# Fitting a minibinder to a DUF4404 protein

The surface this binder covers is mostly helical, with small hydrophobic patches set among polar and charged side chains. It belongs to a DUF4404 domain-containing protein from Cyanophyceae, and the 94-residue minibinder meets it with two helices.

Target sequence: MSDSNHLFLQQAANLMNDLNVHYIEAEFDDQVQLKDQLDQAMRDFSKAKLAILKNNITCTADDVKQMQQLRQRLAKAPDLQQILATVVSFVSFVRLRFL

Starting binder: NKYKREEAEAWKEIAKLKKMPHKLDDAEFEALYEIVKLERDIENGTGGDPEAAKKRIQELQKLIKKIARDQLEKQIIIADYLRLITRLKKLMAQ

Computed backbone of the complex, before any changes:
């Protein structure tokens, strides 16, 4: 597995872990709003993960940089709407690049 | 004071728990990579006994489910510490 592939997968997995923590921490009404997009993100990441591990797609340094930017955006997100926007951005990026 | 020390300790514990996901993620990636190799061996007729390979794949799938459960458990603990930090910050603001 290439260094960029491994680093991308670690960055994306860390983002997914952080999103799950936000979901678990959130009140019920916020969880209801996050659930569908978070489930979509988990499914899309699983597919992208397999595509990368099967060597169907090779990650670039720009892919890693974009994922690091999404992690920073999530870390700075002040409310539910910005968390949700980050999930949507992750899904869009993964779909365009890996699916 | 007491609240500030409690907050610092909570952040310290969160940092420890966040370092552990790298090990669990790497274990998941290794398990998935082995599954991919075993599936190719079965498809291509290589790698020896295909029934042994199928059995190993089932073991790896169980391992991946255990890793996901361990990750979830850590995420719950981190969320609890974040709630504690929020409460401590409110107490210090009084």
């Amino acid at each position: 597995m290439s260094d960029s592939n491994h680093l991308f997968l670690q960055q994306a997995a860390n983002l997914m872990n952080d999103l799950n923590v936000h979901y678990i921490e959130a009140e019920f009404d916020d969880q209801v709003q996050l659930k569908d997009q978070l489930d979509q993100a988990m499914r899309d990441f699983s597919k992208a993960k397999l595509a990368i591990l099967k060597n169907n797609i090779t990650c670039t340094a720009d892919d890693v940089k974009q994922m690091q930017q999404l992690r920073q955006r999530l870390a700075k997100a002040p409310d539910l709407q910005q968390i949700l926007a980050t999930v949507v951005s992750f899904v869009s990026f993964v779909r365009l690049r890996f699916l | 004071n007491k609240y500030k020390r409690e907050e610092a300790e909570a952040w310290k514990e969160i940092a420890k728990l966040k370092k552990m996901p790298h090990k669990l993620d790497d274990a998941e990636f290794e398990a998935l990579y082995e599954i991919v190799k075993l599936e190719r061996d079965i498809e291509n007729g290589t790698g020896g006994d295909p029934e042994a390979a199928k059995k190993r794949i089932q073991e790896l799938q169980k391992l991946i489910k255990k890793i996901a459960r361990d990750q979830l458990e850590k995420q719950i603990i981190i969320a609890d510490y974040l709630r504690l930090i929020t409460r401590l910050k409110k107490l210090m603001a009084q």

Each round makes one or more swaps in the binder and compares the result with the best design so far. All structures, and all gains, losses and ties in binding, are computational estimates rather than measurements.

## Along the two binder helices

Problem 1: Is it true, as a colleague suspects, that H22Y+L72Y binds more poorly than the starting design?

Solution: Yes, predicted binding is far weaker. Binder H22, on helix 1, only grazes target Q10 and N14, and binder L72, on helix 2, grazes target I24. With both tyrosines, the binder cannot be placed reliably. The rings may be too bulky, but neither swap can be blamed alone.

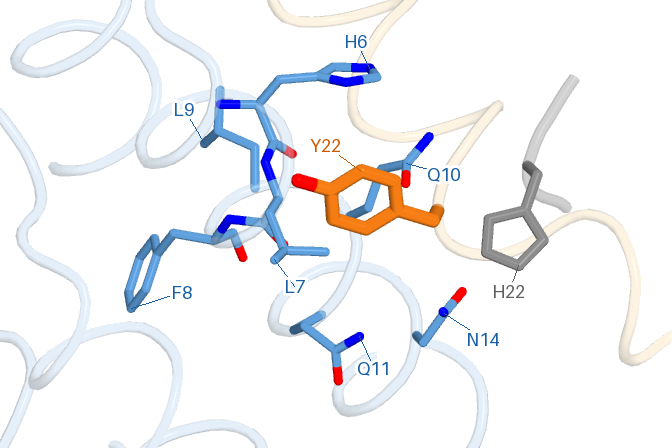
H22Y overlaid on the earlier pose near target Q10 and N14, with the old side chain gray, the new one orange and target residues blue. Here and below, any dashes link polar atoms that lie close in one sampled model; only those that persist from model to model count as bonds in the text.

Problem 2: Would D25K hurt the binder's grip?

Solution: Yes, the modelled grip weakens sharply. Binder D25 rests against target A13 from helix 1, and lysine leaves the binding arrangement uncertain. Its greater length or reversed charge could be responsible.

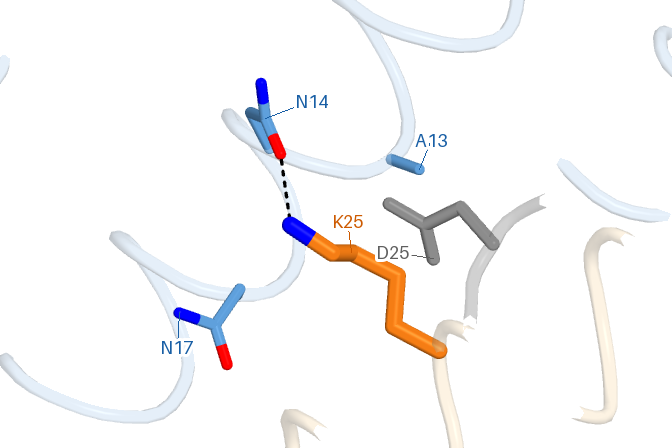
D25K beside target A13, N14 and N17.

Problem 3: Does V36S+L82A enhance binding?

Solution: No, it greatly reduces predicted binding. Binder V36 (helix 1) leans on target K54, and binder L82 (helix 2) on target E25. No dependable complex emerges once both shrink. Charged side chains offer carbon stems to pack against, so lost packing at either site is a plausible cause.

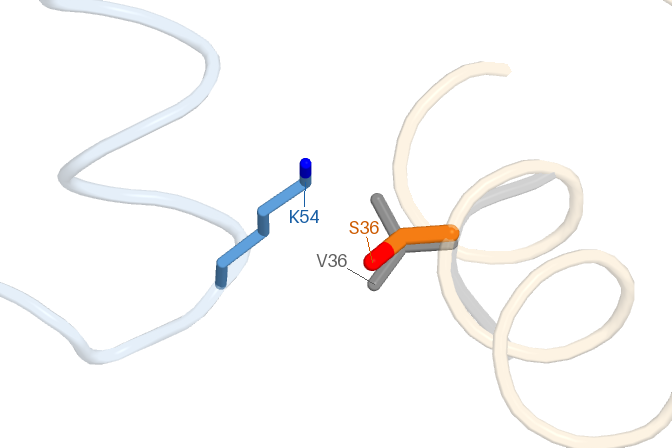
V36S overlaid on the earlier pose beside target K54.

Problem 4: Does L72I make the association less stable?

Solution: Yes, the computed association is much less stable, with no settled placement. Isoleucine matches leucine in size but branches nearer the backbone, which helices tolerate less well. The faint original contact with target I24 does not explain so large a loss.

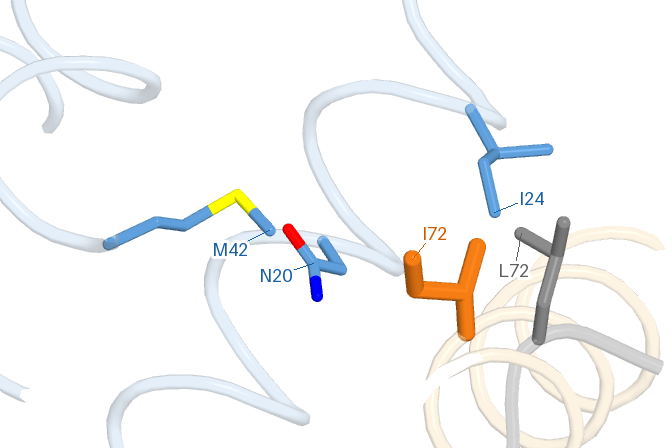
L72I overlaid on the earlier pose near target N20, I24 and M42.

Problem 5: What happens to binding with Q75M?

Solution: Predicted binding falls steeply. From helix 2, binder Q75 hydrogen-bonds to target N17 and lies against N20 and V21. Methionine has similar reach but no amide, and losing that bond may be why no clear docking remains.

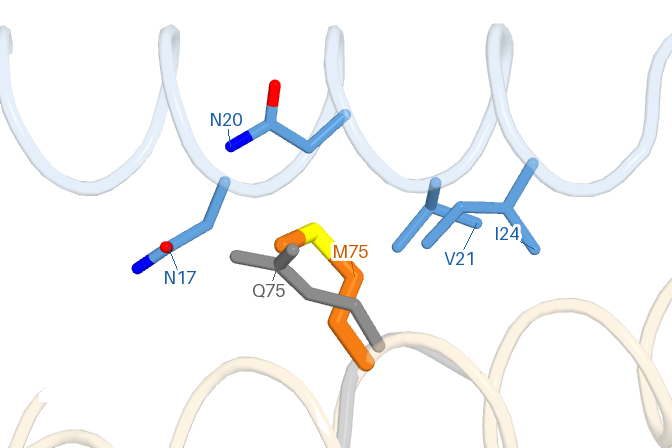
Q75M overlaid on the earlier pose among target N17, N20, V21 and I24.

## Around target K49 and L53

Problem 6: Does L32Y outperform the best design so far?

Solution: No, it is predicted to bind far worse. Binder L32, on helix 1, makes a hydrophobic contact with target L53, whereas the variant finds no convincing fit. A large ring with a polar tip probably suits this spot poorly.

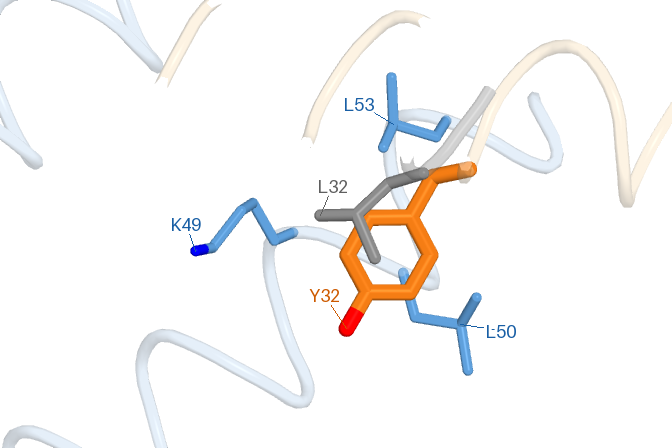
L32Y beside target K49, L50 and L53.

Problem 7: Would a colleague be right to expect poorer binding from Y33E?

Solution: No, modelled binding is stronger, and Y33E is carried forward. On helix 1, the tyrosine hardly meets target L53, while glutamate settles against it. Its flexible stem may fit where a rigid ring cannot.

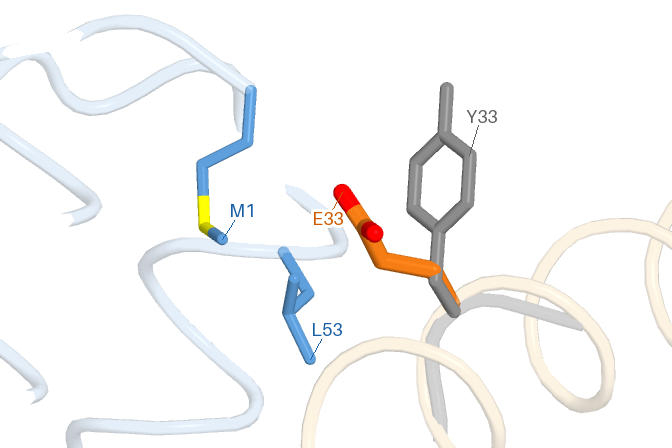
Y33E near target M1 and L53.

Problem 8: Would E28S loosen the binder's hold?

Solution: Yes, the predicted hold is far weaker. Binder E28, on helix 1, forms a salt bridge with target K49. Short, neutral serine cannot replace that pairing, which likely explains why the binder's position becomes uncertain.

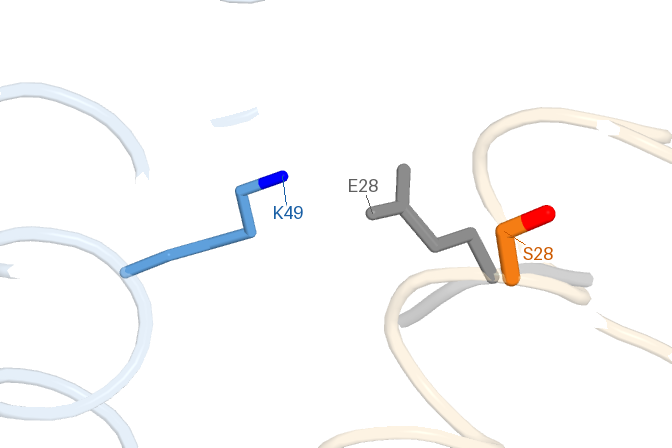
E28S overlaid on the earlier pose beside target K49.

Problem 9: Does E28D+T86K enhance binding?

Solution: Yes, computed binding improves, and both swaps stay. Binder D28 is shorter than glutamate but keeps the bridge to target K49. On helix 2, binder T86 has no lasting contact, while K86 forms a salt bridge with target E25. The added charge pair is a tempting explanation, but neither swap is tested alone.

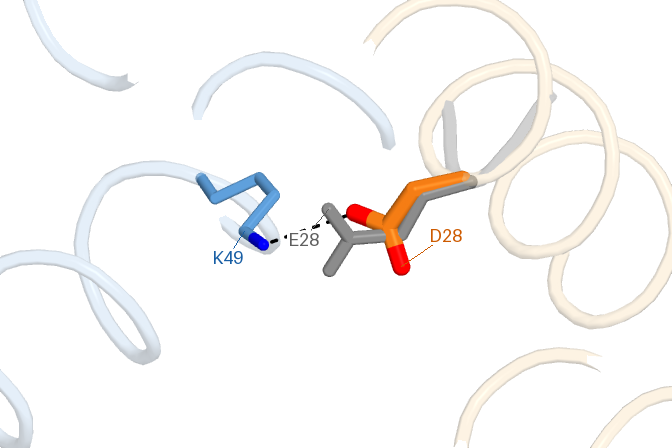
E28D beside target K49.

## Facing target Q10

Problem 10: Does H22F+E33W destabilize the complex?

Solution: Yes, predicted stability drops sharply. In the best design so far, binder H22 now hydrogen-bonds to target Q10, which phenylalanine merely brushes. Binder W33 still lies against target L53, as E33 does. Added bulk or lost polarity could matter at either position, and this round cannot separate them.

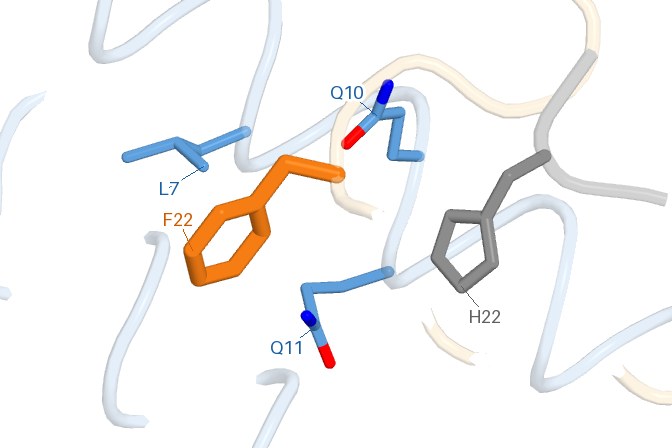
H22F near target L7, Q10 and Q11, with the old binder overlaid on the new pose.

Problem 11: Suppose F29I goes in: what happens to binding?

Solution: It is predicted to decrease. Binder F29 spreads from helix 1 across target M1, L9, Q10 and K49, while isoleucine reaches only M1 and L9. Binder D26 also loses its hydrogen bond to target H6. The broad ring seems to fill space that a smaller hydrophobic side chain leaves open.

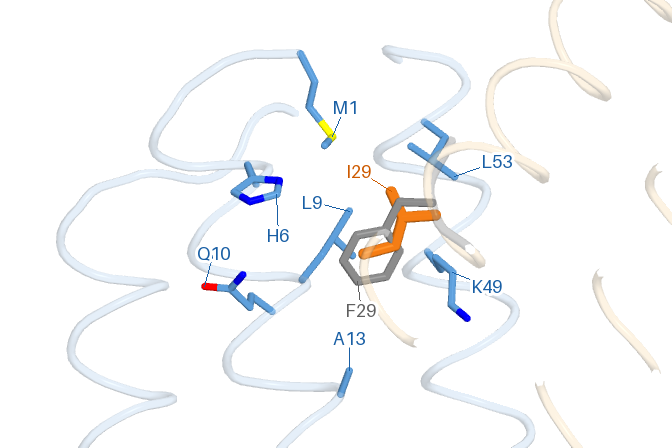
F29I among target M1, H6, L9, Q10 and K49.

Problem 12: Does H22T outperform the best design so far?

Solution: Yes, it is predicted to bind better, and it is kept. Threonine gives up the hydrogen bond to target Q10 and only skims Q10 and N14, but binder D25 gains a hydrogen bond to target N17. A smaller residue here may let its neighbours settle more favorably.

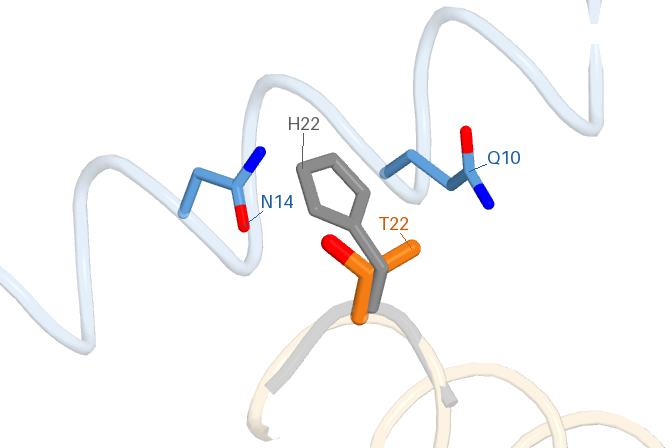
H22T beside target Q10 and N14.

## Near target N17 and farther out

Problem 13: Is a colleague right that Q71I binds more poorly?

Solution: No, predicted binding is comparable, and Q71 stays. Both side chains at this helix 2 position scarcely reach target N17, so there is probably little to gain or lose.

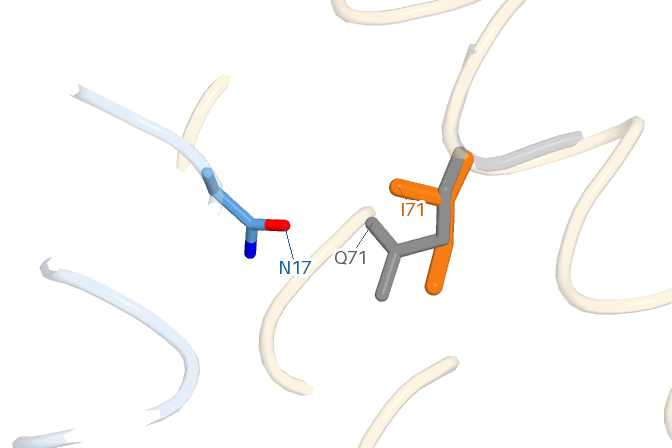
Q71I near target N17.

Problem 14: Would P21M hurt the binder's grip?

Solution: No, the modelled grip improves, and the swap is retained. On helix 1, binder P21 only grazes target N17, whereas the longer methionine lies against it. Binder E33 also gains a hydrogen bond to the backbone of target M1. Better reach may help, as may relief from proline's backbone constraints.

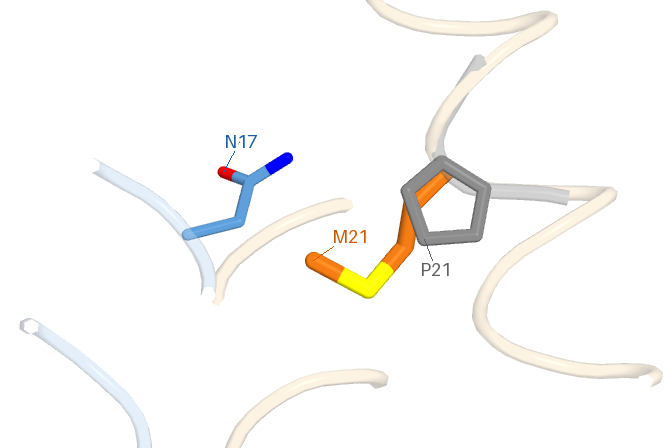
P21M beside target N17.

Problem 15: Does Q71M enhance binding?

Solution: No, computed binding is essentially unaltered, and the swap is dropped. Like glutamine and isoleucine, methionine makes only glancing contact with target N17, suggesting a tolerant position.

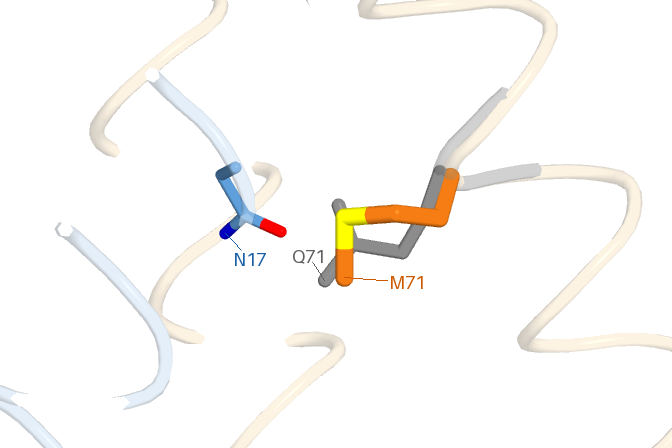
Q71M near target N17.

Problem 16: Does R5K make the association less stable?

Solution: No, predicted stability is about the same, and R5 stays. Neither side chain makes sustained contact with the target from this early part of helix 1, and both are positively charged.

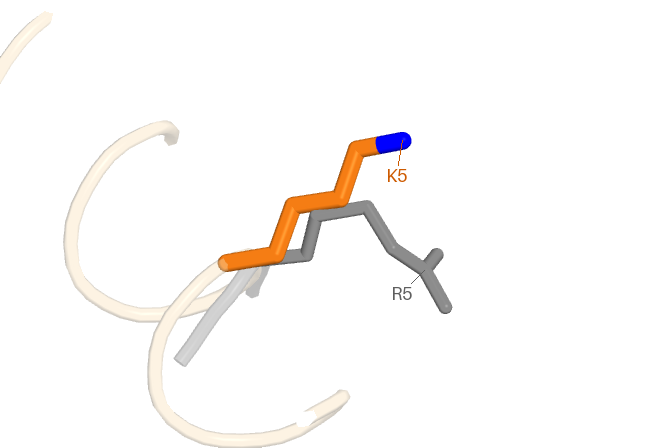
R5K, with no target residue close enough to draw.

## The interface as a whole

The best design overall carries P21M+H22T+E28D+Y33E+T86K. It is predicted to bind far better than the start, with a confidently modelled interface.

Final binder: NKYKREEAEAWKEIAKLKKMMTKLDDADFEALEEIVKLERDIENGTGGDPEAAKKRIQELQKLIKKIARDQLEKQIIIADYLRLIKRLKKLMAQ

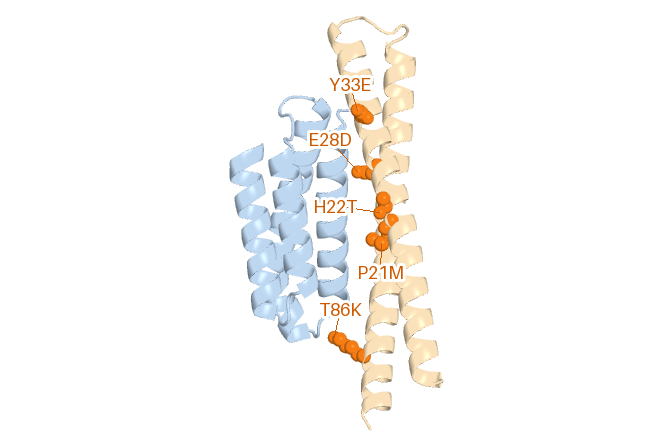
The final complex, with the target pale blue, the binder pale orange and side chains that differ from the start as orange spheres.

On helix 1, the predictions favor an acid at binder position 28 for target K49, a broad ring at 29 over target L9 and Q10, and leucine at 32 with glutamate at 33 against target L53. They also favor methionine at 21 and aspartate at 25 beside target N17, with a small threonine at 22.

On helix 2, they favor keeping binder L72 and the Q75 amide that bonds to target N17. Binder K86 and L82 against target E25, like helix 1's V36 against target K54, are supported only by paired swaps. Binder positions 5 and 71 appear tolerant of the swaps tried.

The predictions argue against removing the charge at binder position 28, reversing it at 25, shrinking the ring at 29 or putting tyrosine at 32. Large aromatics at 22, 33 and 72 also look unpromising, though most of that evidence comes from paired swaps.